The target is an HPF/RaiA family ribosome-associated protein from Polynucleobacter.

Target sequence: MNLVLEAGGVIEPEFKVFVQNRVQFSLKKLFWLVHKIKVKYSVEVHSRTACNQICSIEIQTVNCRPIEVSITAKDQRTALEMGLRKIHKLLQKTFHQSQQYGRISRRILR

Starting minibinder sequence: SGPLVEEIIDAVTDFEAEATNESVRIILSNQREYHRSYRADMAVLGPAAGREERREFREFLRDFAAFHRDLLKEMPGNRLLQRYLRALEKFLAQ

This is the structural model for those sequences.
């Protein structure tokens, strides 16, 4: 699985491993249809509150347009978990278990 | 069983090497990595965890086989695809 993690500063190796594990766990049933995942952290400009951590997650799959979510939360872990929950729901909606593979095969070969 | 998993890994590796479609190569690369991960885990897992891992592996392989059955309709006569699909189905027949 191709994971890109971006932030404005130095990313601790321990945190990168945490992100990789959470993404892999969240996608486990659908990972083989995923081309690339980009996770980007930023801080909300003009926020007067501690809830200013932004996690943007973009997923590129083999058979549909990229899906992107952006979550603002009090810390990076919370923003990631909320974003992955939303991503998982969107992917499940896109990839019904019922017999979608014929449609996928025809699309990727066109 | 170890010999069947090796057959799967060999078949997907050969098919990936000859695949010209980028999306097909990405799918095969992801599936190959998953098969190799399963092989590595089974070498170190205890009996209970190993049974659970094998059950999950079978669920994934059913999805992989279903995908490749449909892909074969679009690529009839592709021998490497047929070989990989046969290896997947052989494992599932256990």
């Amino acid at each position: 699985m191709n994971l890109v993690l971006e932030a404005g500063g130095v990313i601790e190796p321990e945190f990168k491993v945490f992100v990789q594990n959470r993404v892999q766990f969240s996608l486990k049933k659908l990972f083989w249809l995923v081309h690339k995942i980009k996770v980007k952290y930023s801080v909300e400009v003009h926020s007067r509150t501690a809830c200013n951590q932004i996690c943007s997650i973009e997923i590129q799959t083999v058979n549909c347009r990229p899906i992107e979510v952006s979550i603002t939360a009090k810390d990076q872990r919370t923003a990631l978990e909320m974003g992955l929950r939303k991503i998982h729901k969107l992917l499940q909606k896109t990839f019904h278990q019922s017999q979608q593979y014929g449609r996928i095969s025809r699309r990727i070969l066109r | 069983s170890g010999p069947l998993v090796e057959e799967i890994i060999d078949a997907v590796t050969d098919f990936e090497a000859e695949a010209t479609n980028e999306s097909v190569r990405i799918i095969l690369s992801n599936q190959r990595e998953y098969h190799r991960s399963y092989r590595a885990d089974m070498a170190v897992l205890g009996p209970a965890a190993g049974r659970e891992e094998r059950r999950e592996f079978r669920e994934f392989l059913r999805d992989f086989a279903a995908f490749h059955r449909d892909l074969l309709k679009e690529m009839p006569g592709n021998r490497l695809l047929q070989r990989y699909l046969r290896a997947l189905e052989k494992f599932l027949a256990q």

Every structure and outcome here is a computed prediction, not a laboratory measurement.

## Step 1: Met75

Does changing the binder's methionine 75 to leucine tighten its hold on the target? Seemingly not; the predicted grip stays similar. This loop residue rests against the target's Leu109 before and after, so either hydrophobic side chain appears to serve. The starting design remains the template, the best design so far, on which each new substitution is made.

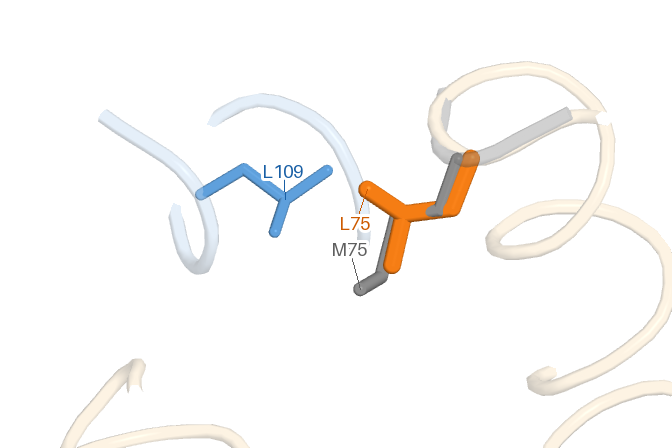
Methionine 75 to leucine beside the target's Leu109, with the old side chain gray, the new one orange and target residues blue. Dashes in these pictures mark polar contacts in a single prediction; the text follows the consensus of the predictions, so the two can differ.

## Step 2: Phe67 and Leu71

Change phenylalanine 67 to tryptophan and leucine 71 to histidine: which binds more tightly, variant or template? The template, by a wide predicted margin. From helix 3, Phe67 meets the target's Trp32 and Tyr101, and Leu71 its Leu109. The variant cannot be placed reliably, so its contacts are unknown. Extra bulk or added polarity could each upset this hydrophobic patch.

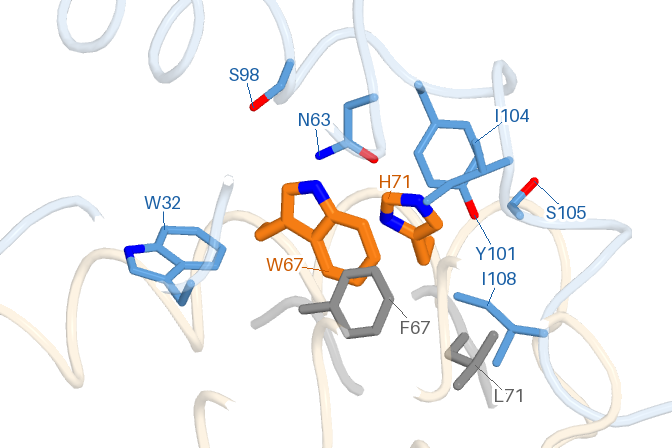
Phenylalanine 67 to tryptophan and leucine 71 to histidine, with target residues including Trp32, Tyr101 and Ile108.

## Step 3: Phe60

Weaker or stronger: the binder with phenylalanine 60 changed to methionine? Stronger, the prediction says. On helix 3, the ring lies against the target's Lys28, Lys29 and Phe31; methionine keeps Lys29 and Phe31 but leaves Lys28. The contacts alone do not explain the gain, though a flexible hydrophobic chain may fit here more easily than a rigid ring. Met60 joins the template.

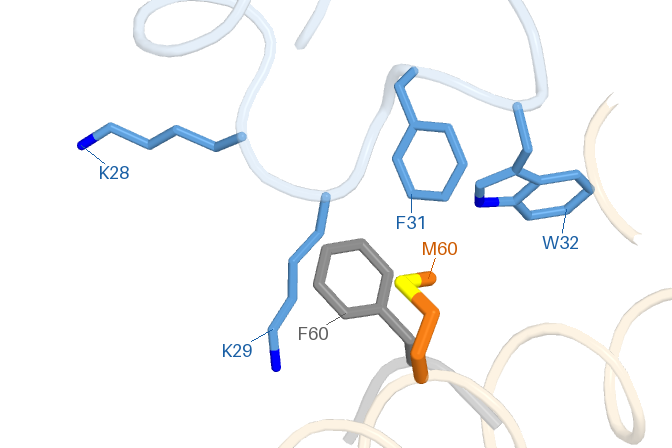
Phenylalanine 60 to methionine, with the target's Lys28, Lys29, Phe31 and Trp32.

## Step 4: Glu59

Does changing glutamate 59 to aspartate give a firmer hold? Apparently not; modelled binding is much the same. Glutamate reaches from helix 3 to form a salt bridge with the target's Lys29, which the shorter aspartate only grazes. The bridge seems to contribute little, and the template keeps Glu59.

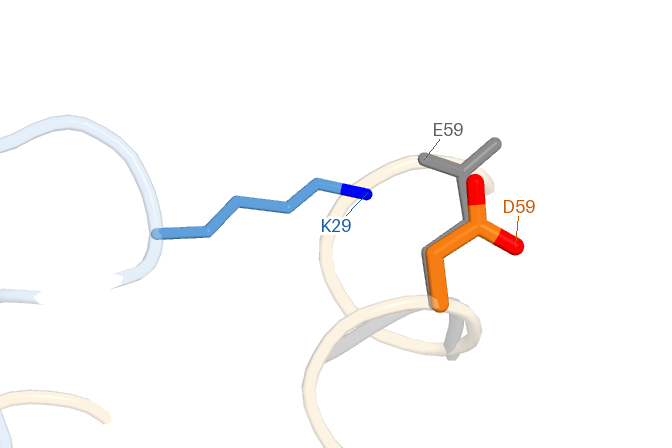
Glutamate 59 to aspartate, with the target's Lys29.

## Step 5: Ala66 and Phe67

Which holds more tightly, the template or a variant taking alanine 66 to tyrosine and phenylalanine 67 to tyrosine? The template is predicted to, by far. On helix 3, Tyr66 keeps alanine's contact with the target's Tyr101 and adds Ser98. Tyr67 stays on the target's Trp32 but exchanges Tyr101 and Ile108 for Ser105.

Elsewhere, the binder's Asn21 and Asp70 stop packing against the target's Leu109 and Tyr101, respectively, and the Glu59 salt bridge opens. The added ring or hydroxyl may shift the whole fit, but we cannot separate their effects.

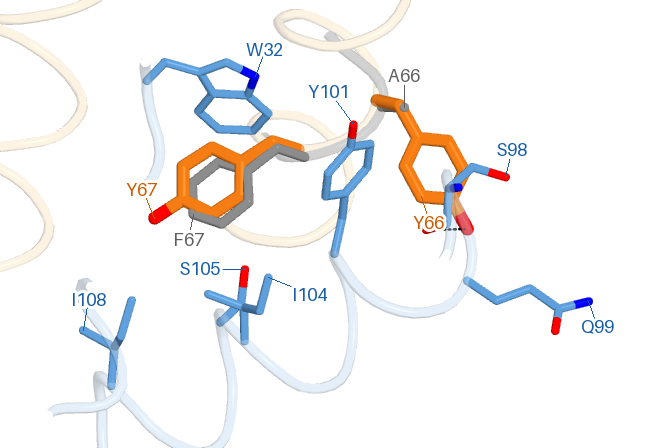
Alanine 66 and phenylalanine 67 to tyrosine, with target residues including Trp32, Ser98, Tyr101 and Ser105.

## Step 6: Gln31

Is binding weaker or stronger after changing glutamine 31 to threonine? Neither, as computed. Both residues lean from helix 2 onto the target's Trp32, and the binder's Phe67 now also meets the target's Ile104. Glutamine's length and amide seem dispensable, but the template stays as it is.

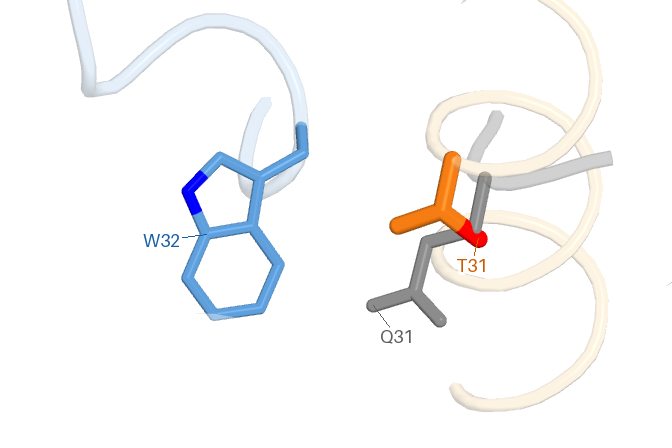
Glutamine 31 to threonine, with the target's Trp32.

## Step 7: Ile26 and Glu74

Do isoleucine 26 to valine and glutamate 74 to methionine together tighten the grip? Seemingly not; it is predicted to stay similar. On helix 2, the smaller valine still reaches the target's His35 and Val62. On helix 3, methionine retains the target's Arg106 and Leu109 while losing Ser105. This suggests that a negative charge beside Arg106 is optional. Neither substitution is kept.

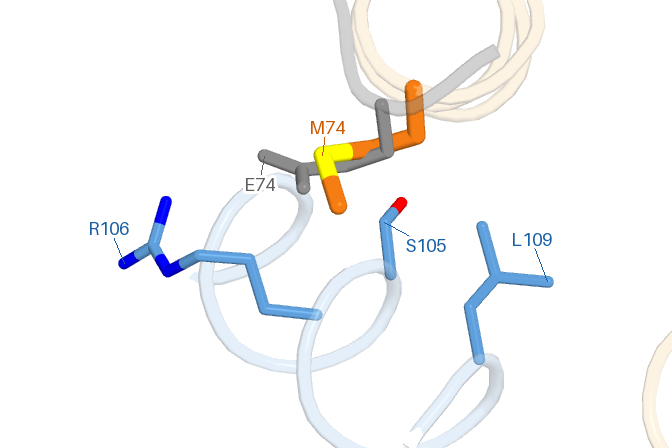
Glutamate 74 to methionine, with the target's Ser105, Arg106 and Leu109.

## Step 8: Ser23 and Asp70

Now take serine 23 to lysine and aspartate 70 to glutamate: does the variant or the template bind more tightly? The variant, in the prediction. On helix 2, lysine keeps serine's packing against the target's Val62 and Ile108 and adds a hydrogen bond to the Val62 backbone. On helix 3, glutamate still meets the target's Tyr101 and Gly102 but lacks aspartate's hydrogen bond to the Gly102 backbone.

Lysine's longer reach is a plausible cause, although neither substitution is tested alone. Both join Met60 in the template.

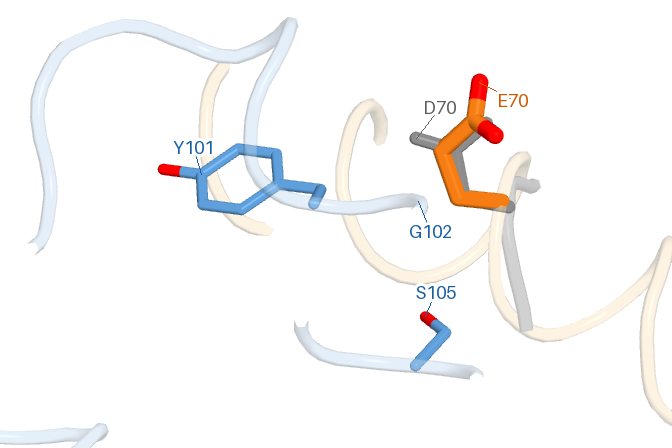
Aspartate 70 to glutamate, with the target's Tyr101, Gly102 and Ser105.

## Step 9: Tyr34 and Glu70

Weaker or stronger: tyrosine 34 to glycine together with glutamate 70 to glycine? Weaker, by prediction, so the template stands. Tyr34 on helix 2 covers the target's Phe31, and Glu70 its Tyr101 and Gly102; the glycines hardly reach the target.

The binder's Asn21 also loses its hydrogen bond to the target's Ile108, and new contacts from the binder's Asn30 and Phe67 do not compensate. Lost packing may be responsible, as may glycine's tendency to destabilize helices.

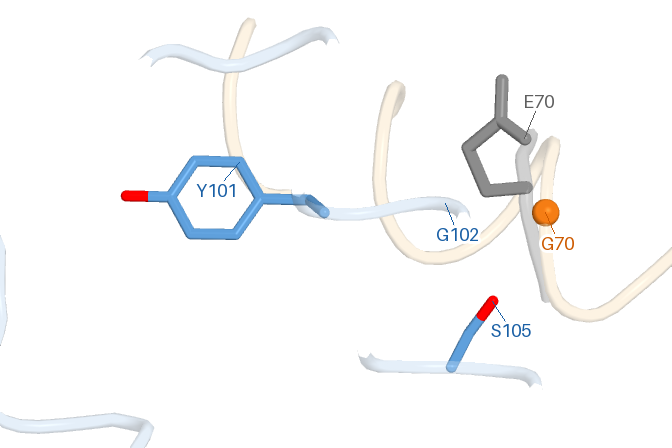
Glutamate 70 to glycine, with the target's Tyr101, Gly102 and Ser105.

## Step 10: Asp10 and Phe64

Does the binder hold on better after changing aspartate 10 to alanine and phenylalanine 64 to isoleucine? Seemingly not; its predicted grip loosens sharply, and both are dropped. Position 10, on helix 1, has no lasting target contact either way. Phe64, on helix 3, spans the target's Phe31 and Trp32, whereas isoleucine reaches only Trp32. Losing the broad ring is the likelier cause, though this pair cannot prove it.

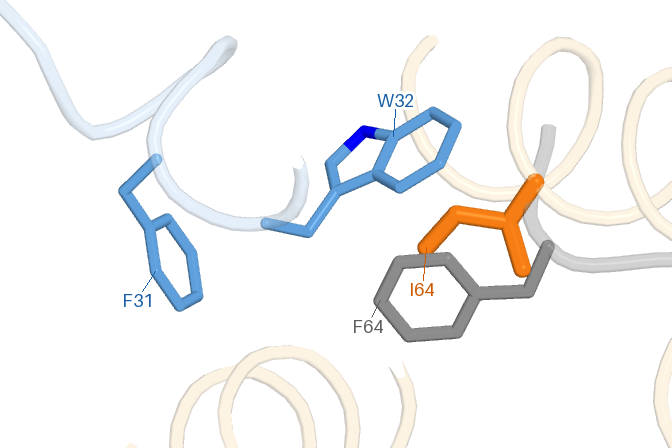
Phenylalanine 64 to isoleucine, with the target's Phe31 and Trp32.

## Step 11: Glu33

Compare glutamate 33 to arginine with the template: which binds more tightly? Neither; they look equivalent as modelled. Either side chain on helix 2 merely brushes the target's Met1, which probably explains why reversing the charge matters so little. Glu33 stays.

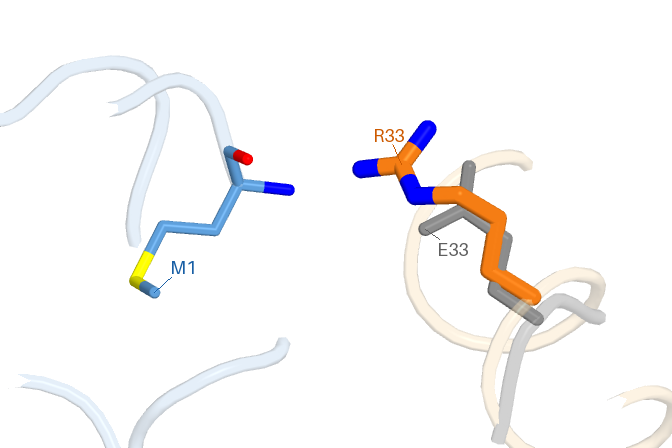
Glutamate 33 to arginine, with the target's Met1.

## Step 12: Ala66

Does alanine 66 to glutamate make binding weaker or stronger? Neither, in the prediction, and Ala66 stays. Both residues sit against the target's Tyr101. Since this site accepts a longer, charged chain, suspicion for step 5 leans toward Tyr67, although a ring at 66 could still be too bulky.

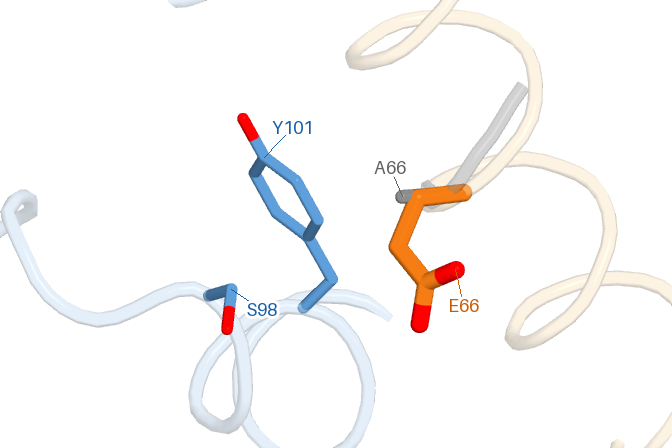
Alanine 66 to glutamate, with the target's Ser98 and Tyr101.

## Step 13: Ile27

Does isoleucine 27 to phenylalanine strengthen the hold? Apparently not; computed binding is far weaker. From helix 2, isoleucine touches the target's Trp32 and Val62, and phenylalanine abandons both for Ile108. Despite some new contacts elsewhere, the binder's Ile26 comes off the target's Val62, and its Asn21 off the target's Leu109. Hydrophobicity alone seems insufficient without a matching shape. The template keeps Ile27.

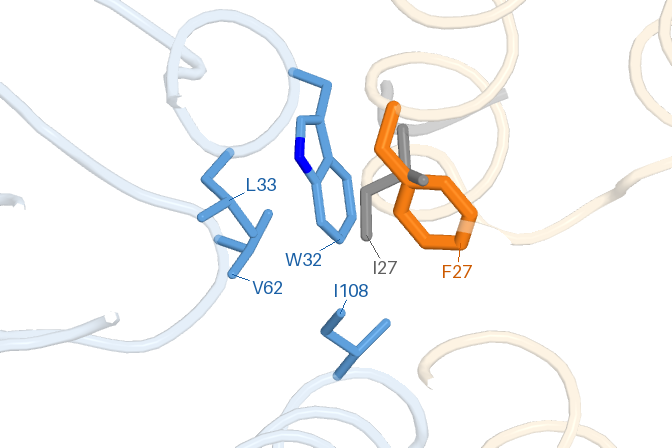
Isoleucine 27 to phenylalanine, with the target's Trp32, Leu33, Val62 and Ile108.

## Step 14: Ile26 and Tyr34

Change isoleucine 26 to phenylalanine and tyrosine 34 to tryptophan: is the variant or the template the tighter binder? The prediction heavily favors the template. There, Ile26 meets the target's His35 and Val62, and Tyr34 its Phe31. The variant has no dependable bound arrangement from which to read contacts. Since valine is tolerated at 26, excess bulk is a reasonable guess, but either ring could be responsible.

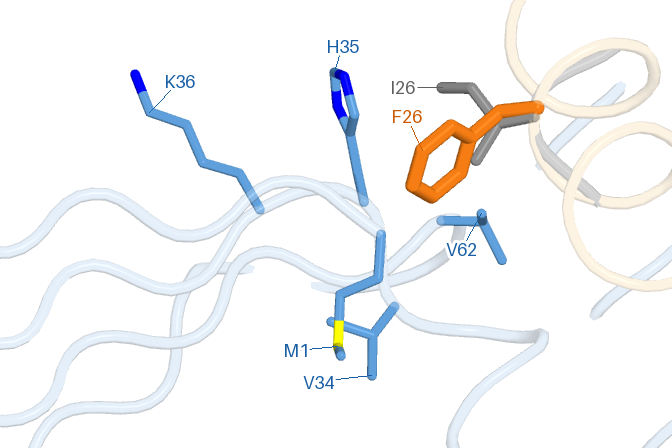
Isoleucine 26 to phenylalanine, overlaid on the template's pose, with target residues including His35 and Val62.

## Step 15: Phe64

Weaker or stronger: phenylalanine 64 to glutamine, on its own? Far weaker, as predicted. The ring's packing against the target's Phe31 and Trp32 disappears, and the polar glutamine finds no stable partner on the target. Together with step 10, this suggests that the two target rings need a broad aromatic surface opposite them. Phe64 stays.

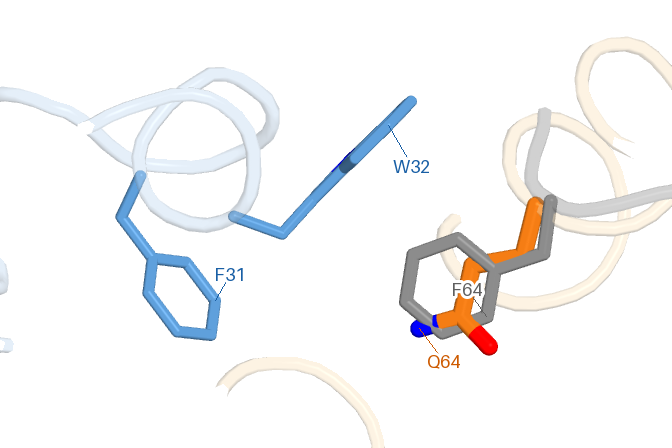
Phenylalanine 64 to glutamine, with the target's Phe31 and Trp32.

## Step 16: Lys23 and Glu59

Do lysine 23 to arginine and glutamate 59 to alanine improve the grip? Seemingly not; the modelled hold is similar, and the template is unchanged. Arginine still lies against the target's Val62 and Ile108, but hydrogen-bonds to the backbone of Ile108 instead of Val62. Alanine gives up the salt bridge to the target's Lys29, which again appears expendable.

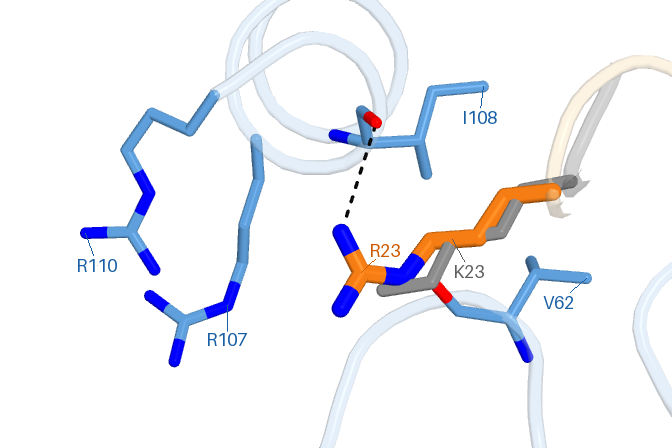
Lysine 23 to arginine, with the target's Val62, Arg107, Ile108 and Arg110.

## Step 17: Asn21

Set asparagine 21 to methionine beside the template: which binds more tightly? Neither, by prediction. In this loop, methionine keeps contact with the target's Leu109 but loses the hydrogen bond to its Ile108 backbone. The binder's Val24 and Phe67 gain packing against the target's Ile108 and Ile104, respectively, perhaps offsetting that loss. Asn21 stays.

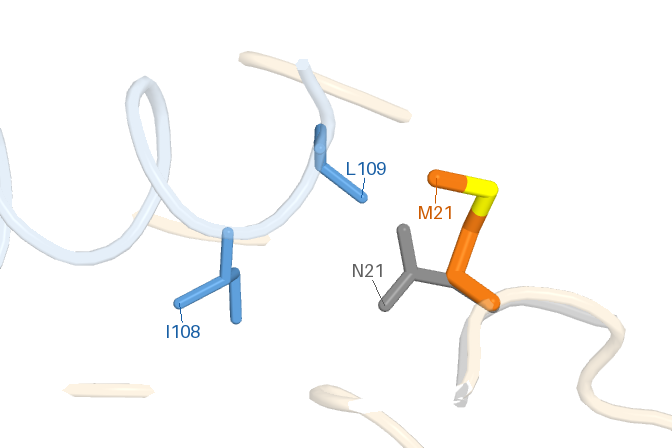
Asparagine 21 to methionine, with the target's Ile108 and Leu109.

## Step 18: Val24 and Glu33

Is binding weaker or stronger with valine 24 to alanine and glutamate 33 to tyrosine? Weaker, as computed, so neither is kept. Valine skims the target's Ile108 and Leu109, and alanine only Ile108. Position 33 trades a glancing contact with the target's Met1 for one with Gln24. The binder's Phe67 and Leu71 even gain packing, so the contacts do not explain the decline.

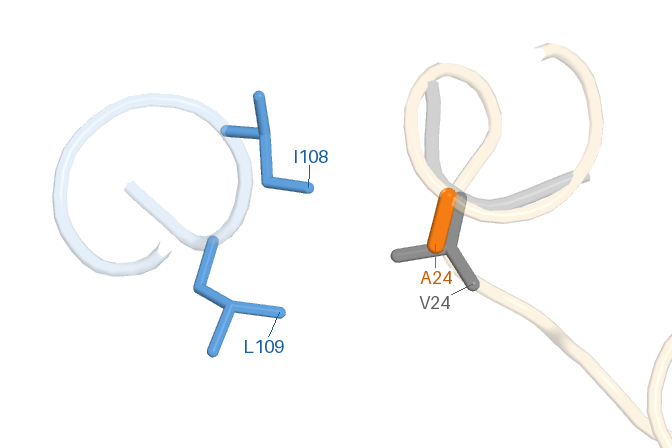
Valine 24 to alanine, with the target's Ile108 and Leu109.

## Step 19: Ile27 and Glu33

Do isoleucine 27 to threonine and glutamate 33 to valine give a tighter hold? Seemingly not; the predicted grip loosens greatly, and the template stands. Threonine keeps the target's Trp32 but loses Val62, while Val33 makes no lasting target contact. The binder's Phe67 gains packing, but its Asn21, Ile26 and Asn30 lose their links to the target's Leu109, Val62 and Met1, respectively.

Threonine may be too small and polar to span Trp32 and Val62. Valine, a poor helix former, could share the blame.

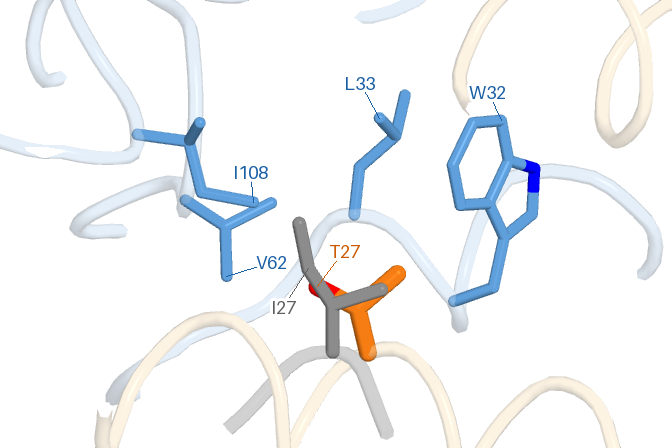
Isoleucine 27 to threonine, with the target's Trp32, Leu33, Val62 and Ile108.

## What does this target want?

The best design carries phenylalanine 60 to methionine, serine 23 to lysine and aspartate 70 to glutamate. It is predicted to bind far better than the start, with a confidently modelled interface.

Final sequence: SGPLVEEIIDAVTDFEAEATNEKVRIILSNQREYHRSYRADMAVLGPAAGREERREFREMLRDFAAFHRELLKEMPGNRLLQRYLRALEKFLAQ

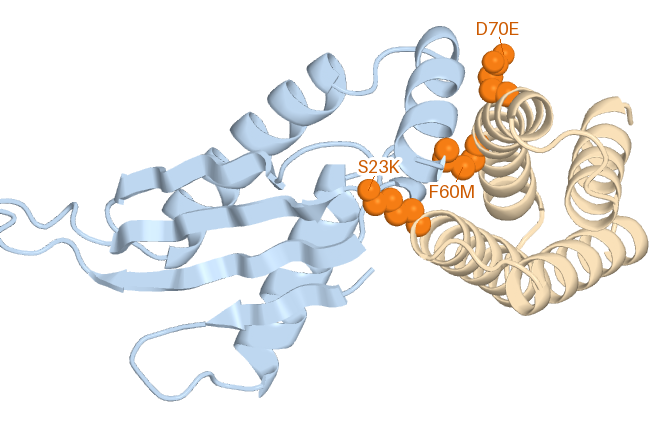
The final complex, with the target pale blue, the binder pale orange and the substituted Lys23, Met60 and Glu70 side chains as orange spheres.

The predictions favor closely fitted hydrophobic packing from helices 2 and 3 around the target's Phe31, Trp32 and Val62. The clearest preferences in the binder are aromatic Phe64, branched Ile27 and flexible Met60. Paired substitutions suggest, less firmly, keeping Val24, Tyr34, Phe67, Leu71 and a compact hydrophobic residue at 26.

Around that core, they favor a long basic side chain at 23 that can hydrogen-bond to the target's backbone, together with Glu70. The binder's Asn30 bonds to the backbone of the target's Met1, Trp32 and Val34, though its importance is untested. Binder positions 21, 31, 59, 74 and 75 tolerate the alternatives tried, as 33 tolerates arginine and 66 glutamate.

What do the predictions advise against? Avoid a ring or a small polar residue at 27 and loss of the ring at 64, and be wary of combinations that enlarge 26, 34 or 67 or strip contacting helix residues down to glycine.